Engineer: The site on this bacterial four-helix bundle protein combines a strip rich in arginine and lysine with a patch of nonpolar and aromatic side chains. How does an antibody Fv satisfy both?

The target: MRNAVLQLPDQRTTSEERKVLRAAIRQLDRVEIYLAAVAYMQLDDRAAQRSIRQLRADVDGLKRHLAALRAGTGS

The starting Fv: VH: QVQLQESGPGLVKPSQTLSLSCTVSGGSISSGFYLWSWIRQYPGKGLEWIGYIAIGGLTKYNPSLKSRITISQHTSENQFSLKLNSVTVADTAVYYCARIEILGDGYFALDIWGQGTMVTVSS VL: QSVLTQPPSASGSPGQSVTISCTGTSSNIGEDDDVSWYQHHPGKAPKLIISEVNKRPSGVPDRFSGSKSGNTASLTVSGLQAEDEAEYYCSSYDEGIIIVFGGGTKLTVL

Modelled complex:
């Protein structure tokens, strides 16, 4: 099995990359609101309920990671 | 036709907790997909967003106030509330509640506001 | 100090047009960001008059219009009437705070 590792020489993100990170964080904020609403609907589907709880945790984690990436480029 | 009305004490002493309620009439706090928000305004100054609560209890707060704020839903009374701990004179403001429709086209647009309630923090 | 920058005042004579600016920073009023405008007569509830940069809610006269260029949004009030005398606030998404406002512009009809 072959793994490819791509290493970029410049670790700084560009102004355009910062704009994309900002837009992604904004959309994740909206997704978080929708997932809370779906969780509140008390769907009669235990697999869906488990998936919703996991996805809410993953969205929260991803938002933190993207925010950290964007804040690192602000210096 | 949905209406919002703030209620609570107009005078609070320093170091106490400010508690406000917003009553929703002409609609249900649990119907549709809305955010329920608090905003404040100092006399002669701009508006400051305090936070919102979504159905199911998801809250977001302005980072400048986050450590002192609790926003809660009270679905059976068709209300949501604000608690602001450890108030000072700097928290003197007109406090508004407002609604955001999440499924609409307004990205965080506050489409319905209450009339506001003046809260003075004074010894 | 507000996050979004507005002129503190504006004025015009009846029938004229006035434009109020709202300038953001790198964390708000971006290319994809909506801008909202609120009209506030003191003692009354604020009223949403523009959403999504340039959309008027039902019941808002078409003499109110909005636009955005770069990180600056503009509200234009044409055909000024006495009842337009009010405070006007812009609002936008902000990456760190979520919802931010301008400092407000007091519009005087001369």
């Amino acid at each position: 099995m072959r793994n490819a590792v791509l290493q970029l020489p410049d670790q700084r993100t560009t102004s355009e990359e910062r704009k994309v990170l900002r837009a992604a964080i904004r959309q994740l904020d909206r997704v978080e609101i929708y997932l809370a609403a779906v969780a509140y609907m008390q769907l009669d589907d235990r697999a869906a309920q488990r998936s919703i709880r996991q996805l809410r945790a993953d969205v929260d984690g991803l938002k933190r990671h993207l925010a950290a990436l964007r804040a690192g480029t602000g210096s | 036709q949905v209406q919002l009305q703030e209620s609570g004490p107009g005078l609070v002493k320093p170091s106490q907790t400010l508690s406000l309620s917003c009553t929703v009439s002409g609609g249900s706090i649990s119907s549709g997909f809305y955010l329920w928000s608090w905003i404040r305004q100092y006399p002669g100054k701009g508006l400051e967003w305090i936070g919102y609560i979504a159905i199911g209890g998801l809250t977001k707060y302005n980072p400048s106030l986050k450590s002192r704020i609790t926003i809660s839903q009270h679905t059976s009374e068709n209300q949501f509330s604000l608690k602001l701990n450890s108030v000072t004179v700097a928290d003197t403001a007109v406090y508004y509640c407002a609604r955001i429709e999440i499924l609409g086209d307004g990205y965080f647009a506050l489409d319905i506001w209450g009339q506001g309630t003046m809260v003075t923090v004074s010894s | 100090q507000s996050v979004l920058t507005q002129p503190p005042s504006a004025s015009g004579s009846p029938g004229q047009s006035v434009t109020i600016s709202c300038t953001g920073t790198s964390s708000n009023i971006g290319e994809d960001d909506d801008v909202s405008w609120y009209q506030h007569h003191p003692g009354k509830a604020p009223k949403l008059i523009i959403s999504e940069v340039n959309k008027r809610p039902s019941g808002v006269p078409d003499r109110f219009s909005g636009s955005k260029s770069g990180n600056t949004a503009s509200l234009t009030v044409s055909g000024l009437q006495a009842e337009d005398e009010a405070e006007y606030y812009c609002s936008s998404y902000d990456e760190g705070i979520i919802i931010v406002f301008g400092g407000g512009t007091k519009l005087t009809v001369l």

Analyst: It begins with its heavy chain mainly over the nonpolar patch and its light chain against the charges. Every structure and outcome here is computed, and none is measured. Numbering runs sequentially along each chain, without an antibody scheme.

Engineer: Take heavy-chain L103P with light-chain N28L. Leu103 rests against target Tyr34, and Asn28 grazes target Arg22.

Analyst: Computed binding is essentially unchanged, so the starting design remains the baseline, the best so far. Pro103 makes a backbone hydrogen bond to Tyr34, while Leu28 has no lasting contact. Backbone bonds from heavy-chain Ile102 and light-chain Ser26 disappear, so gains and losses may cancel.

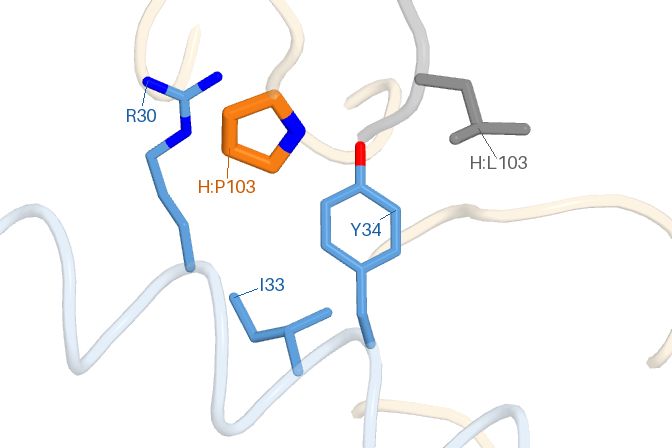
Heavy-chain L103P near target Arg30, Ile33 and Tyr34, with the old side chain gray, the new one orange and target residues blue. Dashes in these pictures mark polar contacts in a single prediction; a bond that most other predictions lack is treated as absent in the text.

Engineer: What about heavy-chain L58A with light-chain D33E? Leu58 lies against target Glu32, Ile33 and Ala36; Asp33 forms salt bridges with target Arg22 and Arg26.

Analyst: The predicted effect is negative, and no reliable pose emerges. Alanine offers less nonpolar surface, and glutamate holds its charge farther out; either could be responsible.

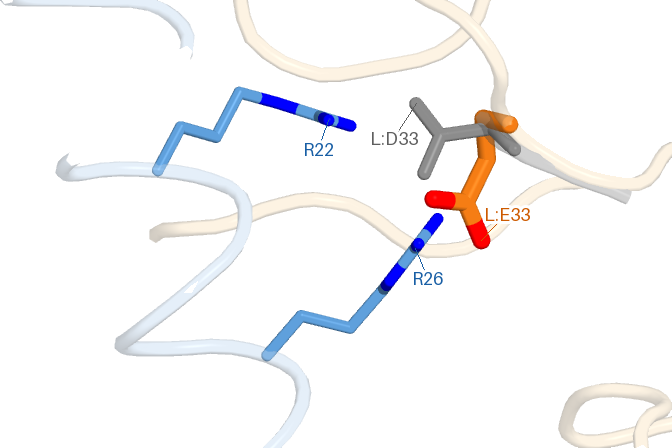
Light-chain D33E beside target Arg22 and Arg26.

Engineer: Heavy-chain Tyr52 skims target Ile33, and the backbone of light-chain Ser27 hydrogen-bonds to target Arg22. How does Y52N/S27K fare?

Analyst: Computed binding goes down, with the pose left uncertain. Lysine may be repelled by the nearby arginines, though losing the aromatic ring could also matter.

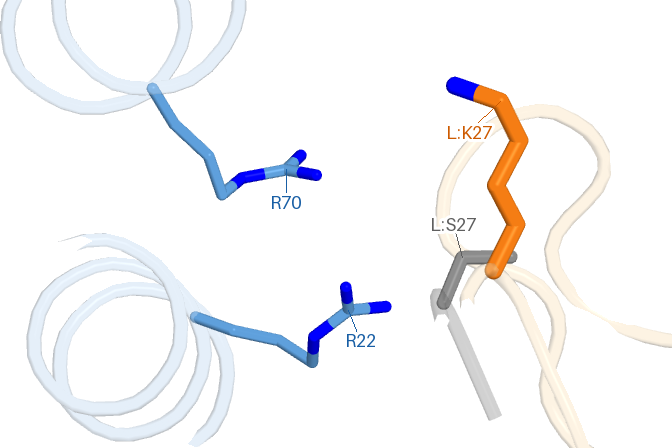
Light-chain S27K near target Arg22 and Arg70.

Engineer: Consider heavy-chain I102V with light-chain S26G. Ile102 touches target Ile33 and Tyr34, and its backbone bonds to target Arg30 and Tyr34. Ser26's backbone bonds to target Arg70.

Analyst: The predicted effect is neutral, and the baseline stays. All those contacts survive, plausibly because backbone bonds need no particular side chain and valine retains isoleucine's branched, nonpolar character.

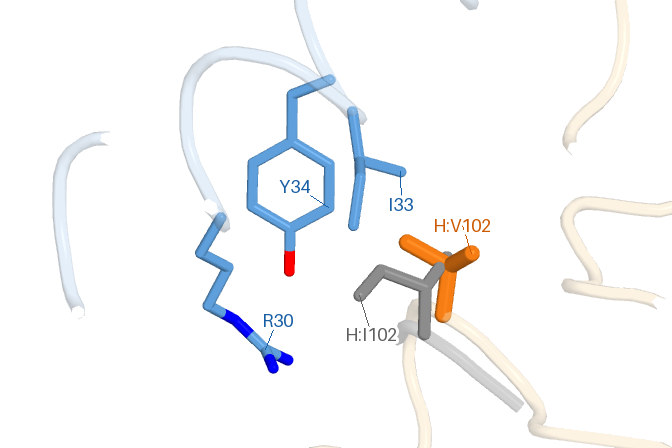
Heavy-chain I102V against target Arg30, Ile33 and Tyr34.

Engineer: And heavy-chain S30G with light-chain D33G? Ser30 brushes target Tyr40, and Asp33 pairs with target Arg22 and Arg26.

Analyst: Computed binding holds about level, so neither is kept. Both glycines lack steady contacts. Heavy-chain Asp105 gains backbone bonds to target Arg26 and Gln27, while heavy-chain Ile102 loses its own. Asp33's salt bridges seem dispensable here, perhaps because other contacts compensate.

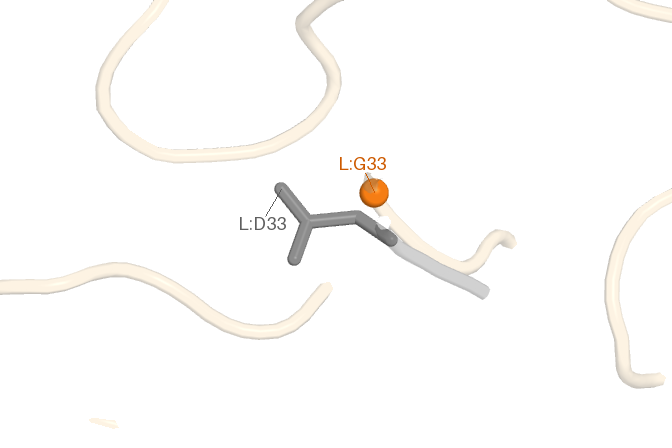
Light-chain D33G, with no target residue close enough to be drawn.

Engineer: Next, heavy-chain G56H with light-chain S27T. Gly56 just reaches target Tyr40, and Ser27 has its backbone bond to target Arg22.

Analyst: This pair is predicted to diminish binding and yields no dependable pose. Histidine may crowd the helix where glycine fits, or threonine's branch may disturb the light-chain loop.

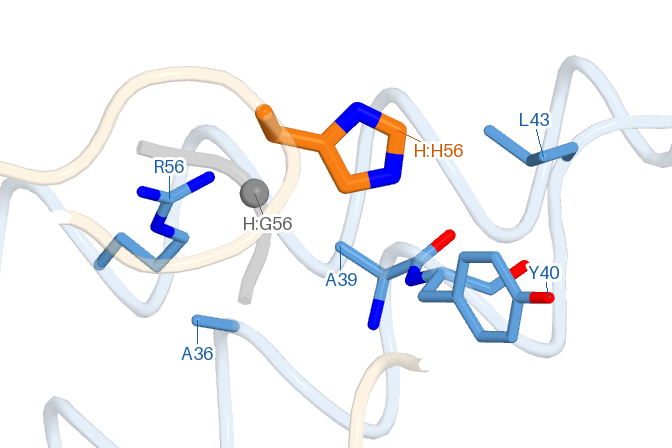
Heavy-chain G56H near target Ala36, Ala39 and Tyr40.

Engineer: This candidate combines heavy-chain L35M/I55L with light-chain S27N/D33R. On the target, Leu35 contacts Ile33, Ile55 covers Ala37 and Tyr40, Ser27 bonds to Arg22, and Asp33 pairs with Arg22 and Arg26.

Analyst: Down goes computed binding, without a trustworthy pose. Placing arginine opposite arginines is a plausible cause, but no replacement is isolated.

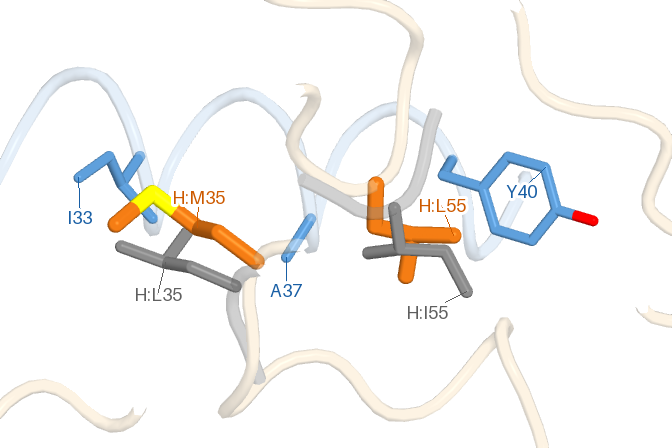
Heavy-chain L35M/I55L by target Ile33, Ala37 and Tyr40.

Engineer: What happens with light-chain N28T/E95R? Asn28 grazes target Arg22, while Glu95 lies against target Arg70 in a salt bridge.

Analyst: The predicted effect is negative, and the pose is unresolved. Reversing the charge at 95 probably turns attraction into repulsion, although Thr28 may contribute.

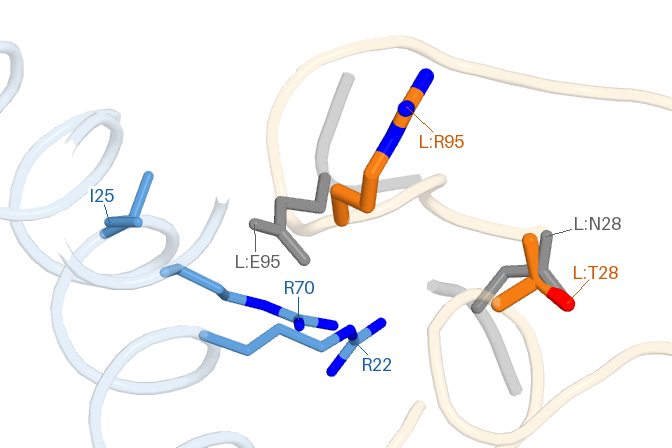
Light-chain N28T/E95R near target Arg22, Ile25 and Arg70.

Engineer: Now heavy-chain I55L/A109L. Ile55 sits on target Ala37 and Tyr40; Ala109 has no regular target contact.

Analyst: Computed binding goes up, and this becomes the baseline. Leu55 keeps the same partners, and Leu109 still has none. Backbone bonding in the heavy chain's third binding loop, CDR-H3, moves from Ile102 to Leu103, Gly104 and Asp105, which engage target Arg30, Gln27 and Arg26 respectively. The loop may be better seated, but neither replacement can claim the credit alone.

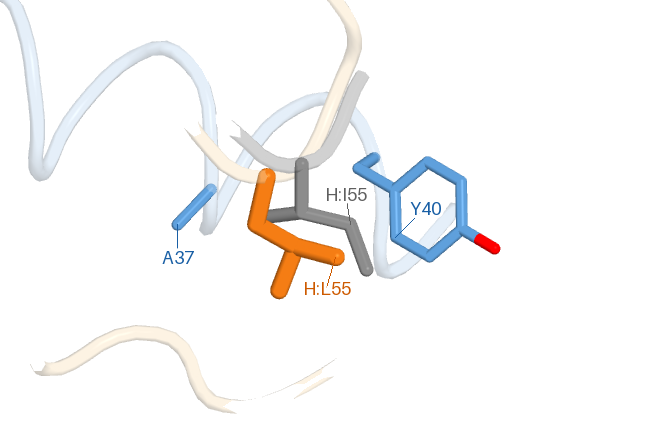
Heavy-chain I55L against target Ala37 and Tyr40.

Engineer: From there, what of heavy-chain L55W with light-chain E31Q? Leu55 covers target Ala37 and Tyr40, and Glu31 forms a salt bridge with target Lys19.

Analyst: They are predicted to diminish binding. Trp55 additionally reaches target Met41, and Gln31 touches target Arg22 and hydrogen-bonds to target Arg70. Those additions may not repay the lost salt bridge, or tryptophan may fit awkwardly.

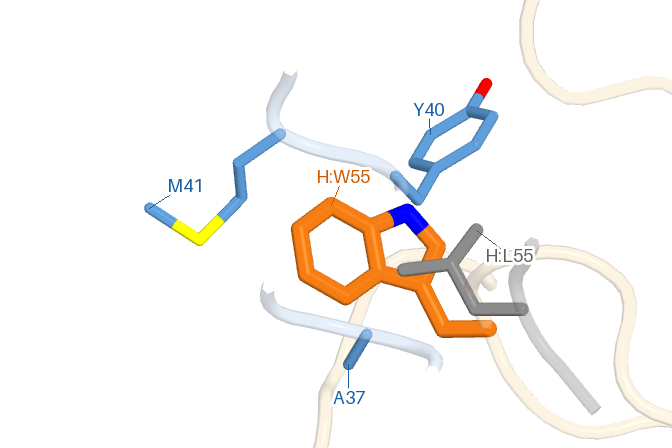
Heavy-chain L55W beside target Ala37, Tyr40 and Met41.

Engineer: Heavy-chain Tyr107 and light-chain Tyr93 both lean on target Arg26, and Tyr107 also hydrogen-bonds to it. What does Y107D/Y93Q do?

Analyst: Computed binding goes down. Asp107 gains a salt bridge with Arg26, but Gln93 only skims target Arg22, and heavy-chain Lys60 loses its pairing with target Glu32. Aromatic rings can cradle an arginine, and an added charge apparently does not make up for removing both.

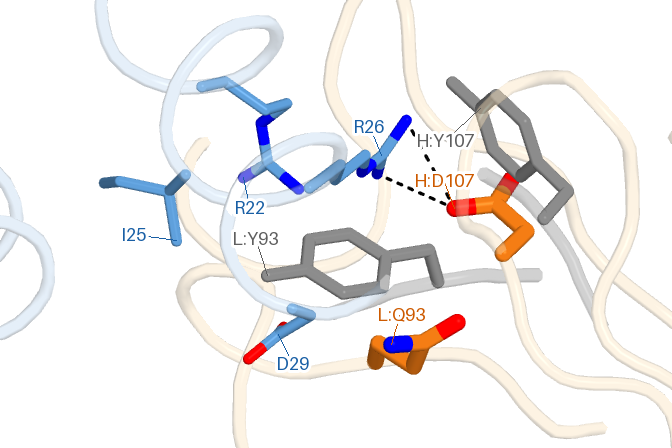
Heavy-chain Y107D and light-chain Y93Q around target Arg22, Ile25, Arg26 and Asp29.

Engineer: How about heavy-chain F108M with light-chain D32Y? Phe108 now only brushes target Ile33, as Asp32 does target Lys19.

Analyst: Here the predicted effect is negative. Met108 makes no persistent contact, and Tyr32 settles against target Arg22. Light-chain Asp33 loses its salt bridge to Arg22, and heavy-chain Tyr107 its hydrogen bond to target Arg26. Other bonds form, so the cause is unclear, though the new ring may displace its neighbors.

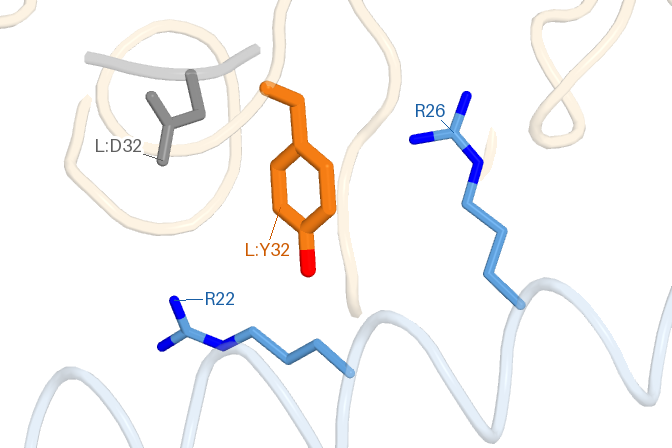
Light-chain D32Y near target Arg22 and Arg26.

Engineer: Take heavy-chain G32A/G104P/F108L with light-chain Y93R. On the target, Gly32 grazes Tyr34, Gly104's backbone bonds to Gln27, Phe108 brushes Ile33, and Tyr93 leans on Arg26.

Analyst: The combination is predicted to boost binding and becomes the baseline. Ala32 nestles against Tyr34, Pro104's backbone bonds to Gln27 and target Arg30, and Leu108 has no steady contact. Arg93 forms a salt bridge with target Asp29 despite lying against the like-charged Arg26. Light-chain Glu31 and Asp32 gain salt bridges to target Arg18 and Arg26 respectively. Proline may steady the loop while arginine exploits an acid within the basic strip, but their shares cannot be separated.

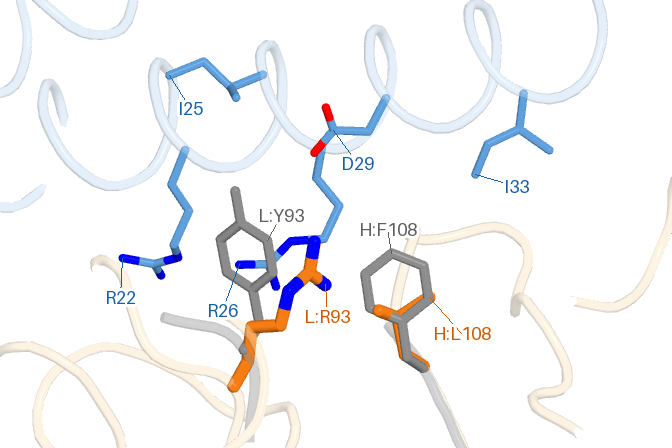
Light-chain Y93R and heavy-chain F108L near target Arg22, Arg26, Asp29 and Ile33.

Engineer: Next comes heavy-chain G56K/I102L/P104S with light-chain R93E. On the target, Gly56 skims Ala36 and Tyr40, Ile102 contacts Arg30 and Ile33, Pro104 bonds to Gln27 and Arg30, and Arg93 pairs with Asp29.

Analyst: Computed binding goes down sharply, and the pose shifts. Lys56 presses on target Ala36, Ala39 and Tyr40, Leu102 keeps the same partners, and Ser104 bonds only to Arg30. Glu93 pairs with target Arg26 instead of Asp29, and light-chain Asp32 loses its bridge to Arg26. The charge reversal and bulk at 56 could both push the Fv out of register.

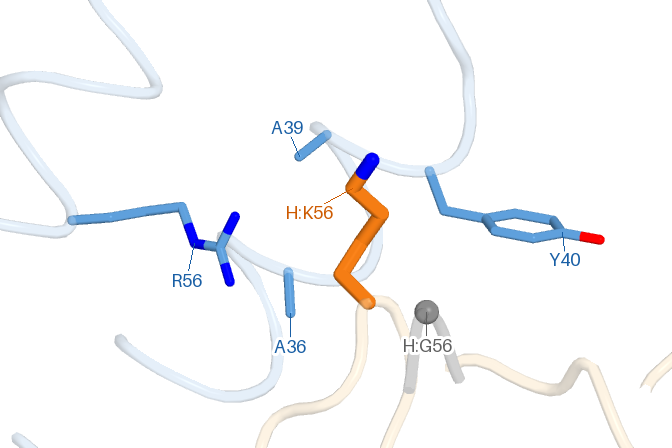
Heavy-chain G56K by target Ala36, Ala39, Tyr40 and Arg56.

Engineer: And heavy-chain F33I/L103E/G106D with light-chain R93E? Phe33 rests on target Tyr34, Leu103 grazes target Arg30, Gly106 lightly meets target Arg26, Gln27 and Arg30, and Arg93 pairs with target Asp29.

Analyst: The predicted effect is strongly negative, with a displaced pose. Ile33 and Glu103 of the heavy chain have no lasting contacts. Asp106's backbone bonds to Arg26 and Arg30, Glu93 pairs with Arg30, and heavy-chain Pro104 loses its backbone bonds. Both large drops share R93E, suggesting, without proving, that an acid is unwelcome near Asp29.

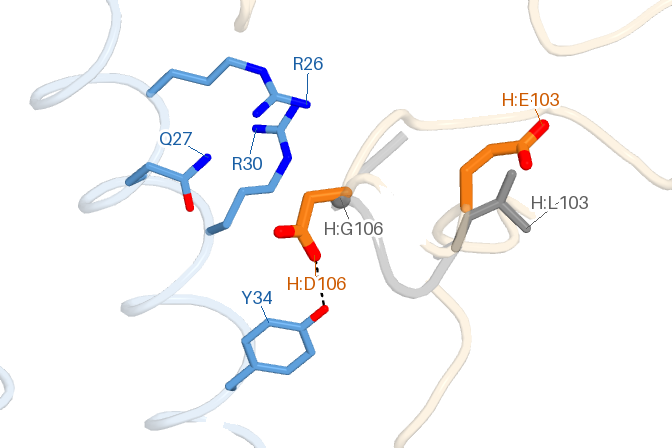
Heavy-chain L103E/G106D near target Arg26, Gln27, Arg30 and Tyr34.

Engineer: What about heavy-chain F33N with light-chain D32T? Phe33 lies on target Tyr34, and Asp32 has its salt bridge to target Arg26.

Analyst: Computed binding hardly moves, and the baseline stands. Asn33 hydrogen-bonds to Tyr34, Thr32 touches target Arg22, and heavy-chain Lys60 regains its pairing with target Glu32. These contacts may offset those surrendered.

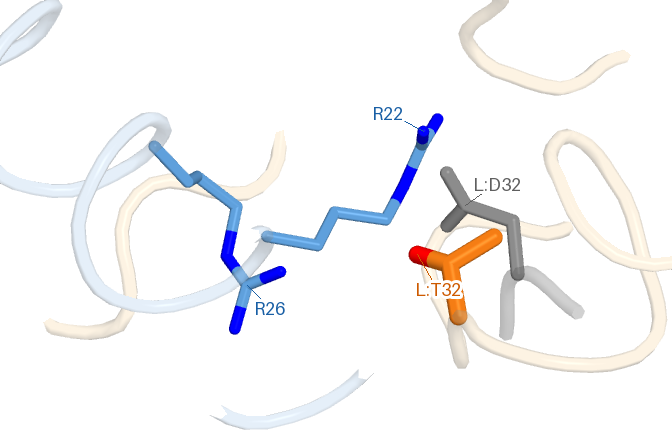
Light-chain D32T beside target Arg22 and Arg26.

Engineer: Consider light-chain G30E/D34Q. Gly30 has no consistent contact, and Asp34 only just meets target Arg26.

Analyst: The pair is predicted to boost binding and is carried forward. Glu30 forms a salt bridge with target Lys19, while Gln34 makes no steady contact. Light-chain Arg93 moves off Arg26, and heavy-chain Leu58, Lys60 and Asp105 recover contacts with target Ala36, Glu32 and Arg26 respectively. Moving an acid to where it finds a partner plausibly helps, though neither replacement appears alone.

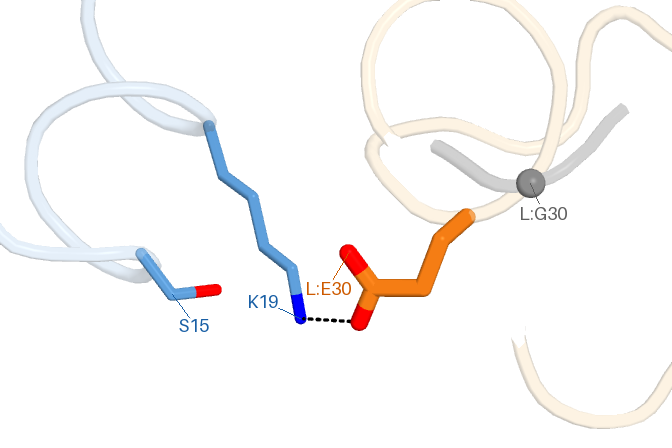
Light-chain G30E near target Ser15 and Lys19.

Engineer: Which design is best overall?

Analyst: That one, with heavy-chain G32A/I55L/G104P/F108L/A109L and light-chain G30E/D34Q/Y93R. Its computed binding is far above the starting design's, and its interface is confidently predicted.

Its sequence: VH: QVQLQESGPGLVKPSQTLSLSCTVSGGSISSAFYLWSWIRQYPGKGLEWIGYIALGGLTKYNPSLKSRITISQHTSENQFSLKLNSVTVADTAVYYCARIEILPDGYLLLDIWGQGTMVTVSS VL: QSVLTQPPSASGSPGQSVTISCTGTSSNIEEDDQVSWYQHHPGKAPKLIISEVNKRPSGVPDRFSGSKSGNTASLTVSGLQAEDEAEYYCSSRDEGIIIVFGGGTKLTVL

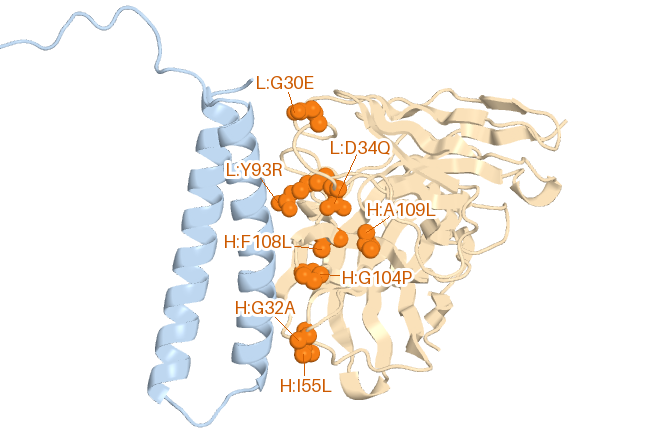
The final complex, with the target pale blue, the binder pale orange and side chains that differ from the start as orange spheres.

Engineer: So what does this target want from a binder?

Analyst: The predictions favor nonpolar side chains of moderate size over target Ile33, Ala36, Ala37 and Tyr40, supplied by heavy-chain Leu35, Leu55, Leu58 and Ile102. Heavy-chain Phe33 meets target Tyr34, although a candidate with asparagine there holds level. In CDR-H3, they favor backbone bonds from Pro104 and Asp105 to target Arg26, Gln27 and Arg30, with Tyr107's ring against Arg26.

They also favor charges matched locally. Light-chain Glu30, Glu31, Asp32 and Glu95 together serve target Arg18, Lys19, Arg22, Arg26 and Arg70, while light-chain Arg93 and heavy-chain Lys60 answer target Asp29 and Glu32.

They disfavor candidates with bulk at heavy-chain 56, tryptophan at heavy-chain 55, larger residues in place of light-chain Ser27, arginine at light-chain 33 or 95, or glutamate at light-chain 93. Since every candidate combines replacements, each warning is an inference. Even on this basic surface, the predictions favor an acid placed opposite a suitable partner over simply adding negative charge.